Shaping a nanobody against MntR

The target is MntR, a bacterial transcriptional regulator.

Target sequence: MLTSTLEDYLEAIIILTKKNKKARIKDIGQHLKVKNPSVVSAVSTLIENGYARQKRYSHVELTQKGRIAAEQIHQKHKTIAKFLKDILKIDEHTAKKDACKIEHIISPQTYKKILLALEETER

Starting nanobody: EVQLVESGGGLVQPGGSLRLSCAASGFTFNPYTAAWFRQAPGKEREGVSGIRLITGRTYYADSVKGRFTISSDNAKNTVYLQMNSLRPEDTAVYYCARTFDYFAPPLSPSSYDYWGKGTLVTVSS

Both chains are numbered sequentially, without an antibody numbering scheme. All structures and outcomes here come from computation, and none has been checked by experiment.

The starting nanobody lies across a largely helical surface. Its N-terminus touches target Gln64, and Phe27 and Phe29 of CDR1 rest on Ile68. CDR2 covers the target's Tyr111 to Glu119 stretch, while CDR3 reaches from Ile68 to Lys82 and across to Leu115. Each variant is compared with the parent sequence, the best design up to that point.

What does T55S do? Binder Thr55, in CDR2, packs against target Leu115, Leu116 and Glu119 and hydrogen-bonds to Glu119.

Result: The variant ranks better and becomes the parent sequence. Serine keeps the hydrogen bond but gives up the packing, while binder Ile54 shifts from Leu115 toward Leu116. The hydroxyl may matter more than the methyl, though the contacts do not clearly explain the gain.

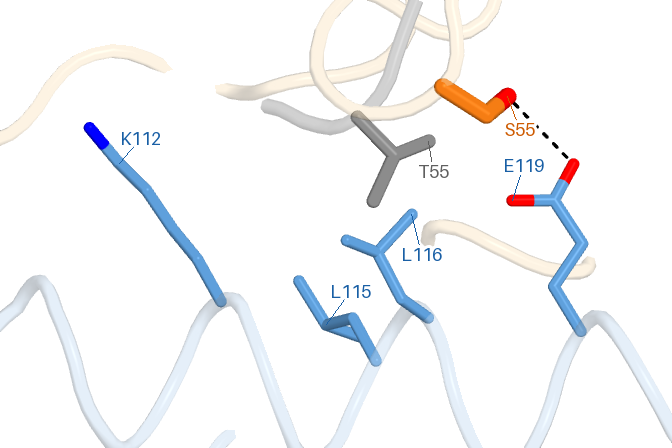
T55S beside target Leu115, Leu116 and Glu119, with the old side chain gray, the new one orange and target residues blue. These views use one predicted model apiece and draw its polar contacts as dashes; the text follows the consensus of the predictions, so the two can differ.

What about Y32E, S55T and F103L together? Binder Tyr32 in CDR1 lies on target Lys112 and Leu115, Ser55 bonds to Glu119, and Phe103 in CDR3 now touches Leu115, Leu118, Glu119 and Glu122.

Result: The swaps are predicted to be tolerated, with no real gain, so the parent sequence stays. Glu32 only grazes Tyr111, Thr55 regains its packing, and Leu103 sits against Lys78 and Lys82. Gains and losses may cancel.

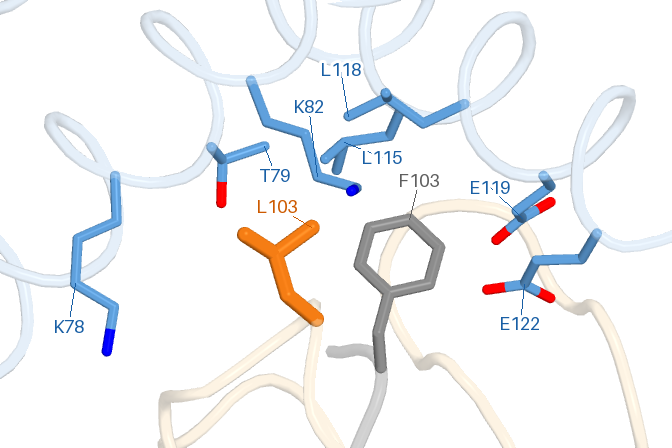
F103L with target residues including Lys78, Lys82, Leu115 and Leu118.

And if Y32E and S55T come with Y102N? Binder Tyr32 and Ser55 start as before, and Tyr102 in CDR3 packs on target Leu115 and Glu119, hydrogen-bonding to the latter.

Result: This is a better predicted binder, and all three swaps carry forward. Glu32 packs against Tyr111 and hydrogen-bonds to it, Thr55 recovers its packing, and Asn102 touches Leu115. Since the previous variant shared two of these swaps, the difference lies in gaining Asn102, keeping Phe103, or both. A smaller residue at 102 may let Glu32 settle against Tyr111.

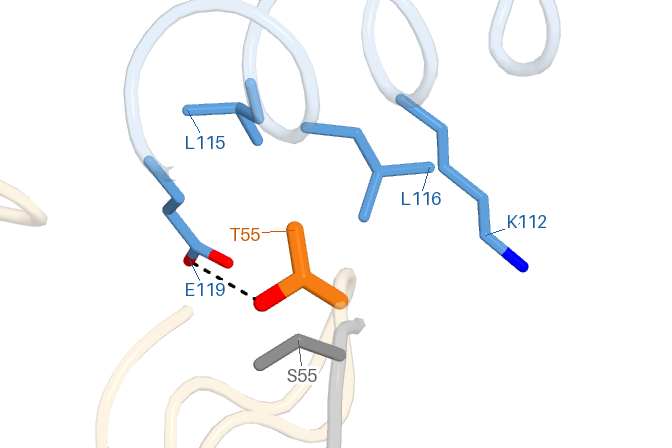
S55T near target Lys112, Leu115, Leu116 and Glu119.

How does CDR2 respond to R52S, T55P and R57K? Binder Arg52 brushes target Glu119, Thr55 bonds to it, and Arg57 lies against it while forming a salt bridge with Glu122.

Result: The variant ranks far worse and has no reliable modelled position on the target. Proline lacks a hydroxyl and constrains the backbone, and both arginines are gone, so the grip on this acidic patch probably suffers.

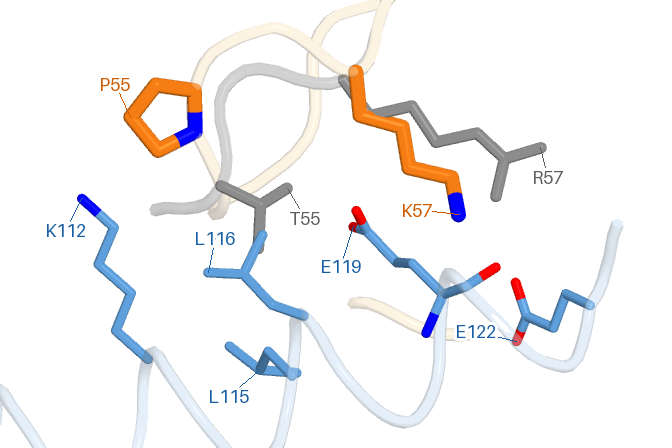
T55P and R57K near target Glu119 and Glu122, with the variant laid onto the earlier design's pose.

What follows from R57L, D113E and Y114A? Binder Arg57 pairs with target Glu122. In CDR3, Asp113 sits near the like-charged Glu71, to which Tyr114 hydrogen-bonds.

Result: The combination is predicted to be very damaging. Leu57 packs on Leu116 and Glu119 but cannot form a salt bridge, Glu113 keeps the charge conflict, and Ala114 makes no steady contact. Thr55 also loses its hydrogen bond. These polar losses plausibly outweigh the new contacts.

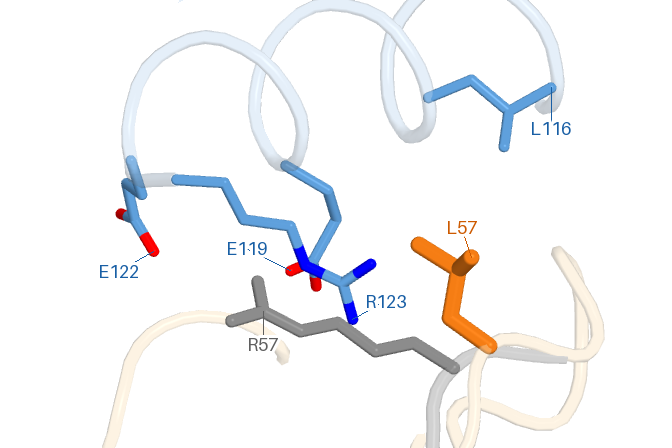
R57L among target Leu116, Glu119, Glu122 and Arg123.

Does N30S matter? Binder Asn30, in CDR1, has no lasting contact with the target.

Result: The ranking is essentially unchanged, and the swap is not kept. Serine makes no steady contact either, which likely explains the indifference.

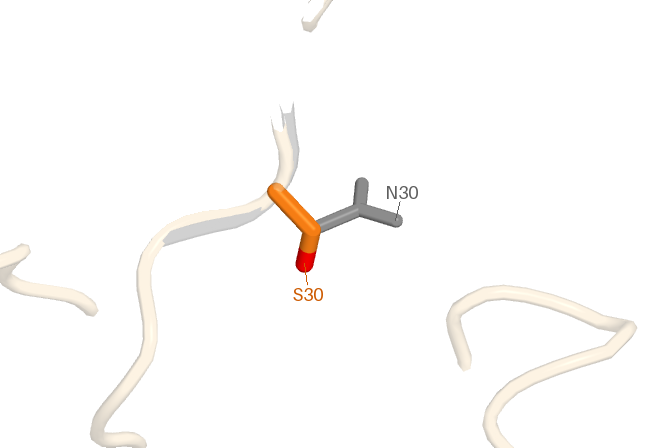
N30S, with no target residue close enough to draw.

What happens with F29G, E32Y and I54G? Binder Phe29 covers target Ile68, Ala69 and Gln72, Glu32 bonds to Tyr111, and Ile54 lies across Tyr111, Lys112 and Leu115.

Result: This is a much poorer predicted binder, with no dependable placement. The glycines remove packing surface from two loops and loosen their backbones, while the Glu32 carboxylate disappears. Any of these could contribute.

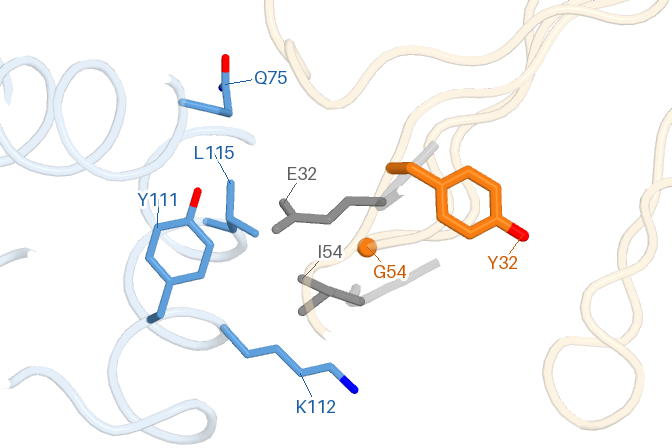
I54G and E32Y near target Gln75, Tyr111, Lys112 and Leu115.

What does F29P do by itself? The ring of binder Phe29 rests on target Ile68, Ala69 and Gln72.

Result: Proline is predicted to be tolerated, without displacing the parent sequence. It still touches Ile68 and Gln72, suggesting that neither an aromatic ring nor the Ala69 contact is essential.

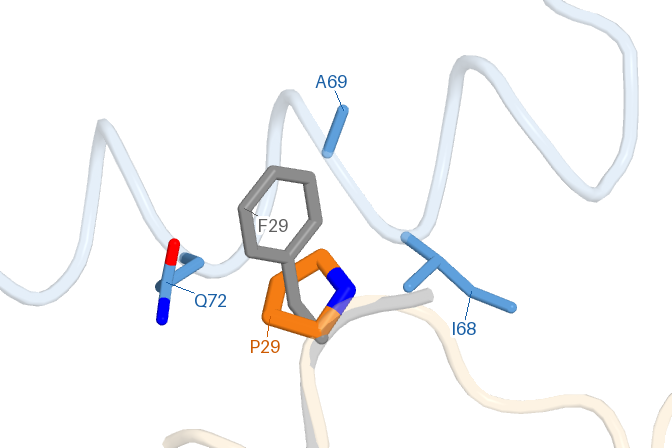
F29P beside target Ile68, Ala69 and Gln72.

How do F27L, R57Y and D113S fare? Binder Phe27 packs on target Ile68, Arg57 pairs with Glu122, and Asp113 lies near Glu71.

Result: The variant ranks worse. Leu27 and Ser113 make no steady contact, and Tyr57 packs on Glu119 and Arg123 without a salt bridge. As in the variant with Leu57, Thr55 loses its bond to Glu119. Relieving the repulsion at 113 apparently does not make up for these losses.

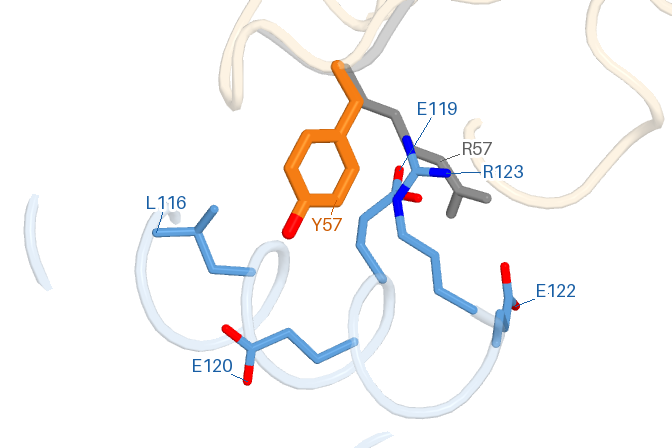
R57Y with target residues including Glu119, Glu122 and Arg123.

What comes of F29K, P106I and S108P? Binder Phe29 touches target Ile68, Ala69 and Gln72, whereas Pro106 and Ser108 in CDR3 have no steady target contact.

Result: The set is predicted to be advantageous and becomes the parent sequence. Lys29 packs on Ile68 and Gln72, presumably through its hydrocarbon stem, and binder Arg52 gains salt bridges to Glu119 and Glu122. Ile106 and Pro108 stay out of the interface but may alter the loop's shape. No single swap can be credited.

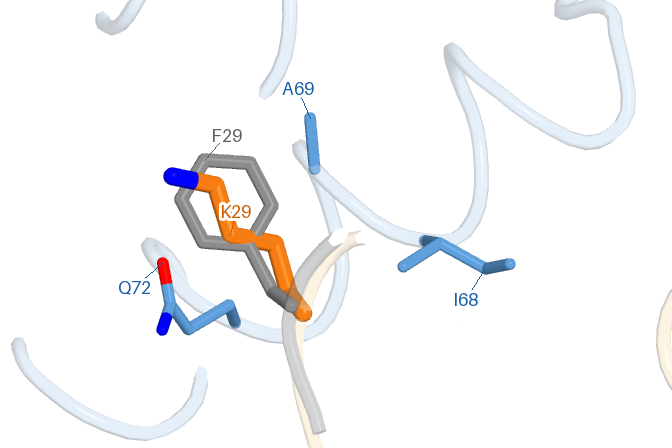
F29K next to target Ile68, Ala69 and Gln72.

What does N30S do in this new setting? Binder Asn30, now next to Lys29, still has no steady target contact.

Result: The variant ranks about level, so asparagine stays. Ser30 again remains clear of the interface.

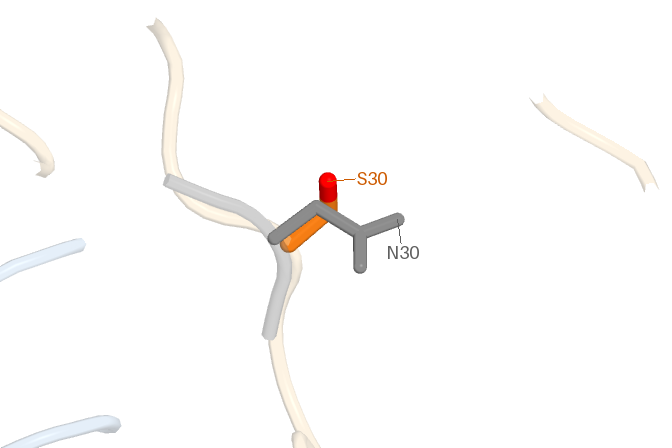
N30S, with no target residue near enough to be shown.

What is the effect of I54Q, F100W and Y114I? Binder Ile54 packs on target Tyr111, Lys112 and Leu115. Phe100 in CDR3 sits on Ile68, Glu71 and Gln72, and Tyr114 now just skims Ile68.

Result: The swaps are predicted to be severely damaging, leaving no trustworthy pose. Glutamine puts a polar group on a largely hydrophobic patch and tryptophan may crowd the helix, though their effects cannot be separated from that of Ile114.

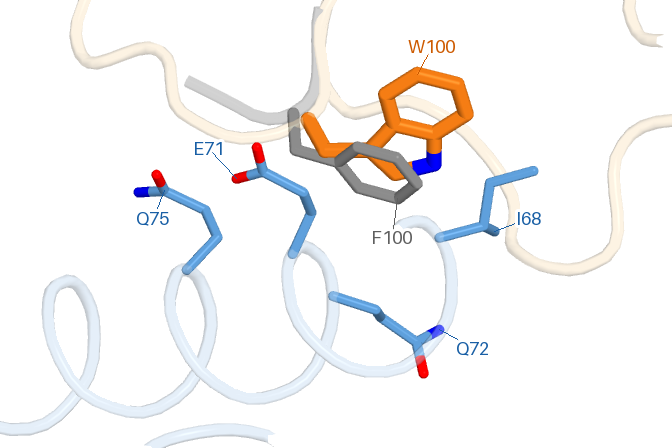
F100W near target Ile68, Glu71, Gln72 and Gln75, with the variant laid onto the earlier design's pose.

What about E32D, D101T and N102T? Binder Glu32 bonds to target Tyr111, and Asp101 grazes Gln75. In this parent sequence, Asn102 hydrogen-bonds to Gln75, Thr79 and Tyr111.

Result: The variant ranks much worse and cannot be placed with confidence. Aspartate is shorter than glutamate, and threonine lacks asparagine's amide, so the polar network around Tyr111 may no longer form.

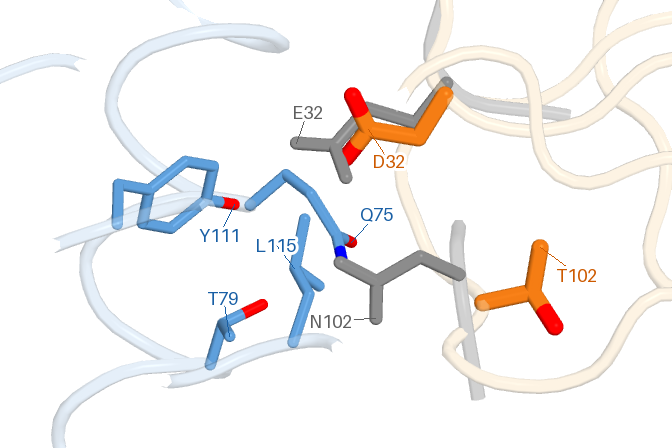
N102T and E32D with target Gln75, Thr79, Tyr111 and Leu115.

How do N102Q, F103Y and Y114W play out? Binder Asn102 bonds to target Gln75, Thr79 and Tyr111, Phe103 lies on Lys78 and Lys82, and Tyr114 lightly touches Ile68.

Result: Together they give a far poorer predicted binder. Tyr103 adds contact with Thr79 and Trp114 packs on Ile68, but Gln102 packs on Gln75 and Leu115 without asparagine's hydrogen bonds. Glu32 also stops packing on Tyr111. The longer amide probably fits this polar site badly.

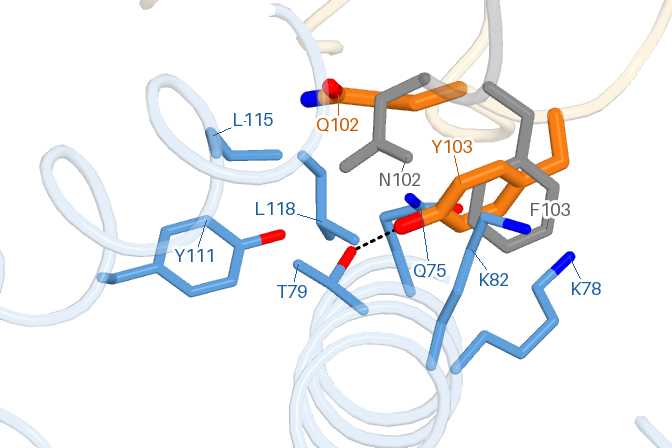
F103Y and N102Q with target residues including Gln75, Lys78, Thr79, Lys82 and Tyr111.

What do I54F, P105G and Y114F bring? Binder Ile54 rests on target Tyr111, Lys112 and Leu115, Pro105 in CDR3 has no steady contact, and Tyr114 brushes Ile68.

Result: The ranking is far worse. Phe114 packs on Ile68 and Gly105 stays out of contact, while Phe54 keeps Tyr111 and Leu115 but loses Lys112. Asn102 also loses its bond to Tyr111. The bulkier ring or a more flexible CDR3 could be unsettling this site.

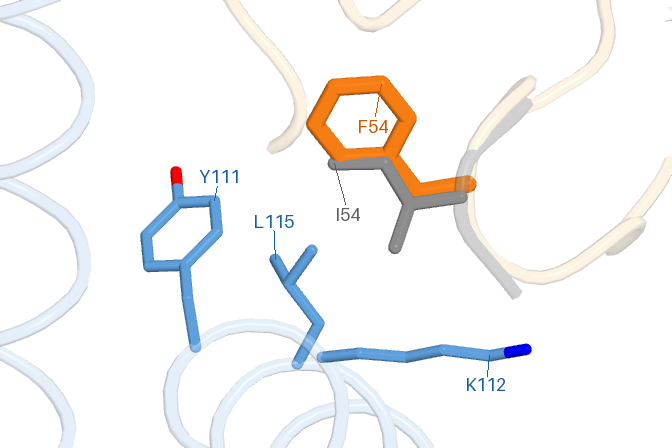
I54F against target Tyr111, Lys112 and Leu115.

The best design overall is the parent sequence established by F29K, P106I and S108P, which also carries Y32E and Y102N. It ranks far better than the start, with a confidently predicted interface.

Final nanobody: EVQLVESGGGLVQPGGSLRLSCAASGFTKNPETAAWFRQAPGKEREGVSGIRLITGRTYYADSVKGRFTISSDNAKNTVYLQMNSLRPEDTAVYYCARTFDNFAPILPPSSYDYWGKGTLVTVSS

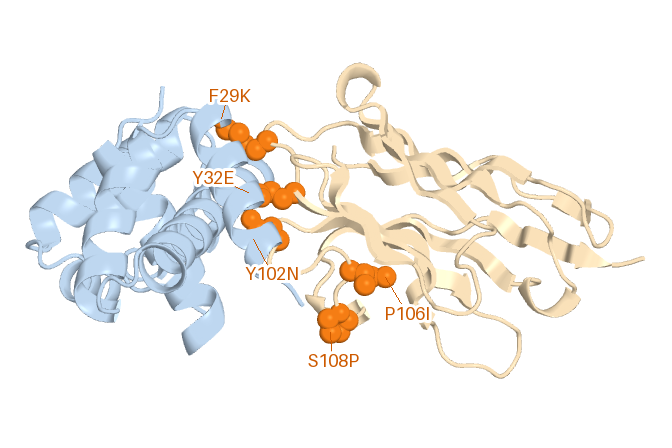
The final complex, with the target pale blue, the binder pale orange and side chains that differ from the start as orange spheres.

What does MntR want from a binder? The predictions favor a polar center, with binder Glu32 bonding to target Tyr111 and Asn102 to Gln75, Thr79 and Tyr111. They favor arginines at 52 and 57 facing the acidic Glu119 and Glu122, and a small hydroxyl side chain at 55. Hydrophobic packing surrounds these contacts: Ile54 on Tyr111, Lys112 and Leu115, Phe27 and Phe100 on Ile68, and Phe103 along Lys78 and Lys82. Position 29 accepts varied side chains that reach Ile68 and Gln72, and position 30 takes asparagine or serine equally.

The predictions argue against removing Arg57, replacing Ile54, or altering Glu32 and Asn102 even conservatively. Variants replacing Tyr114 also fare badly. These cautions all come from combined swaps, so they identify risky positions without establishing the cost of each.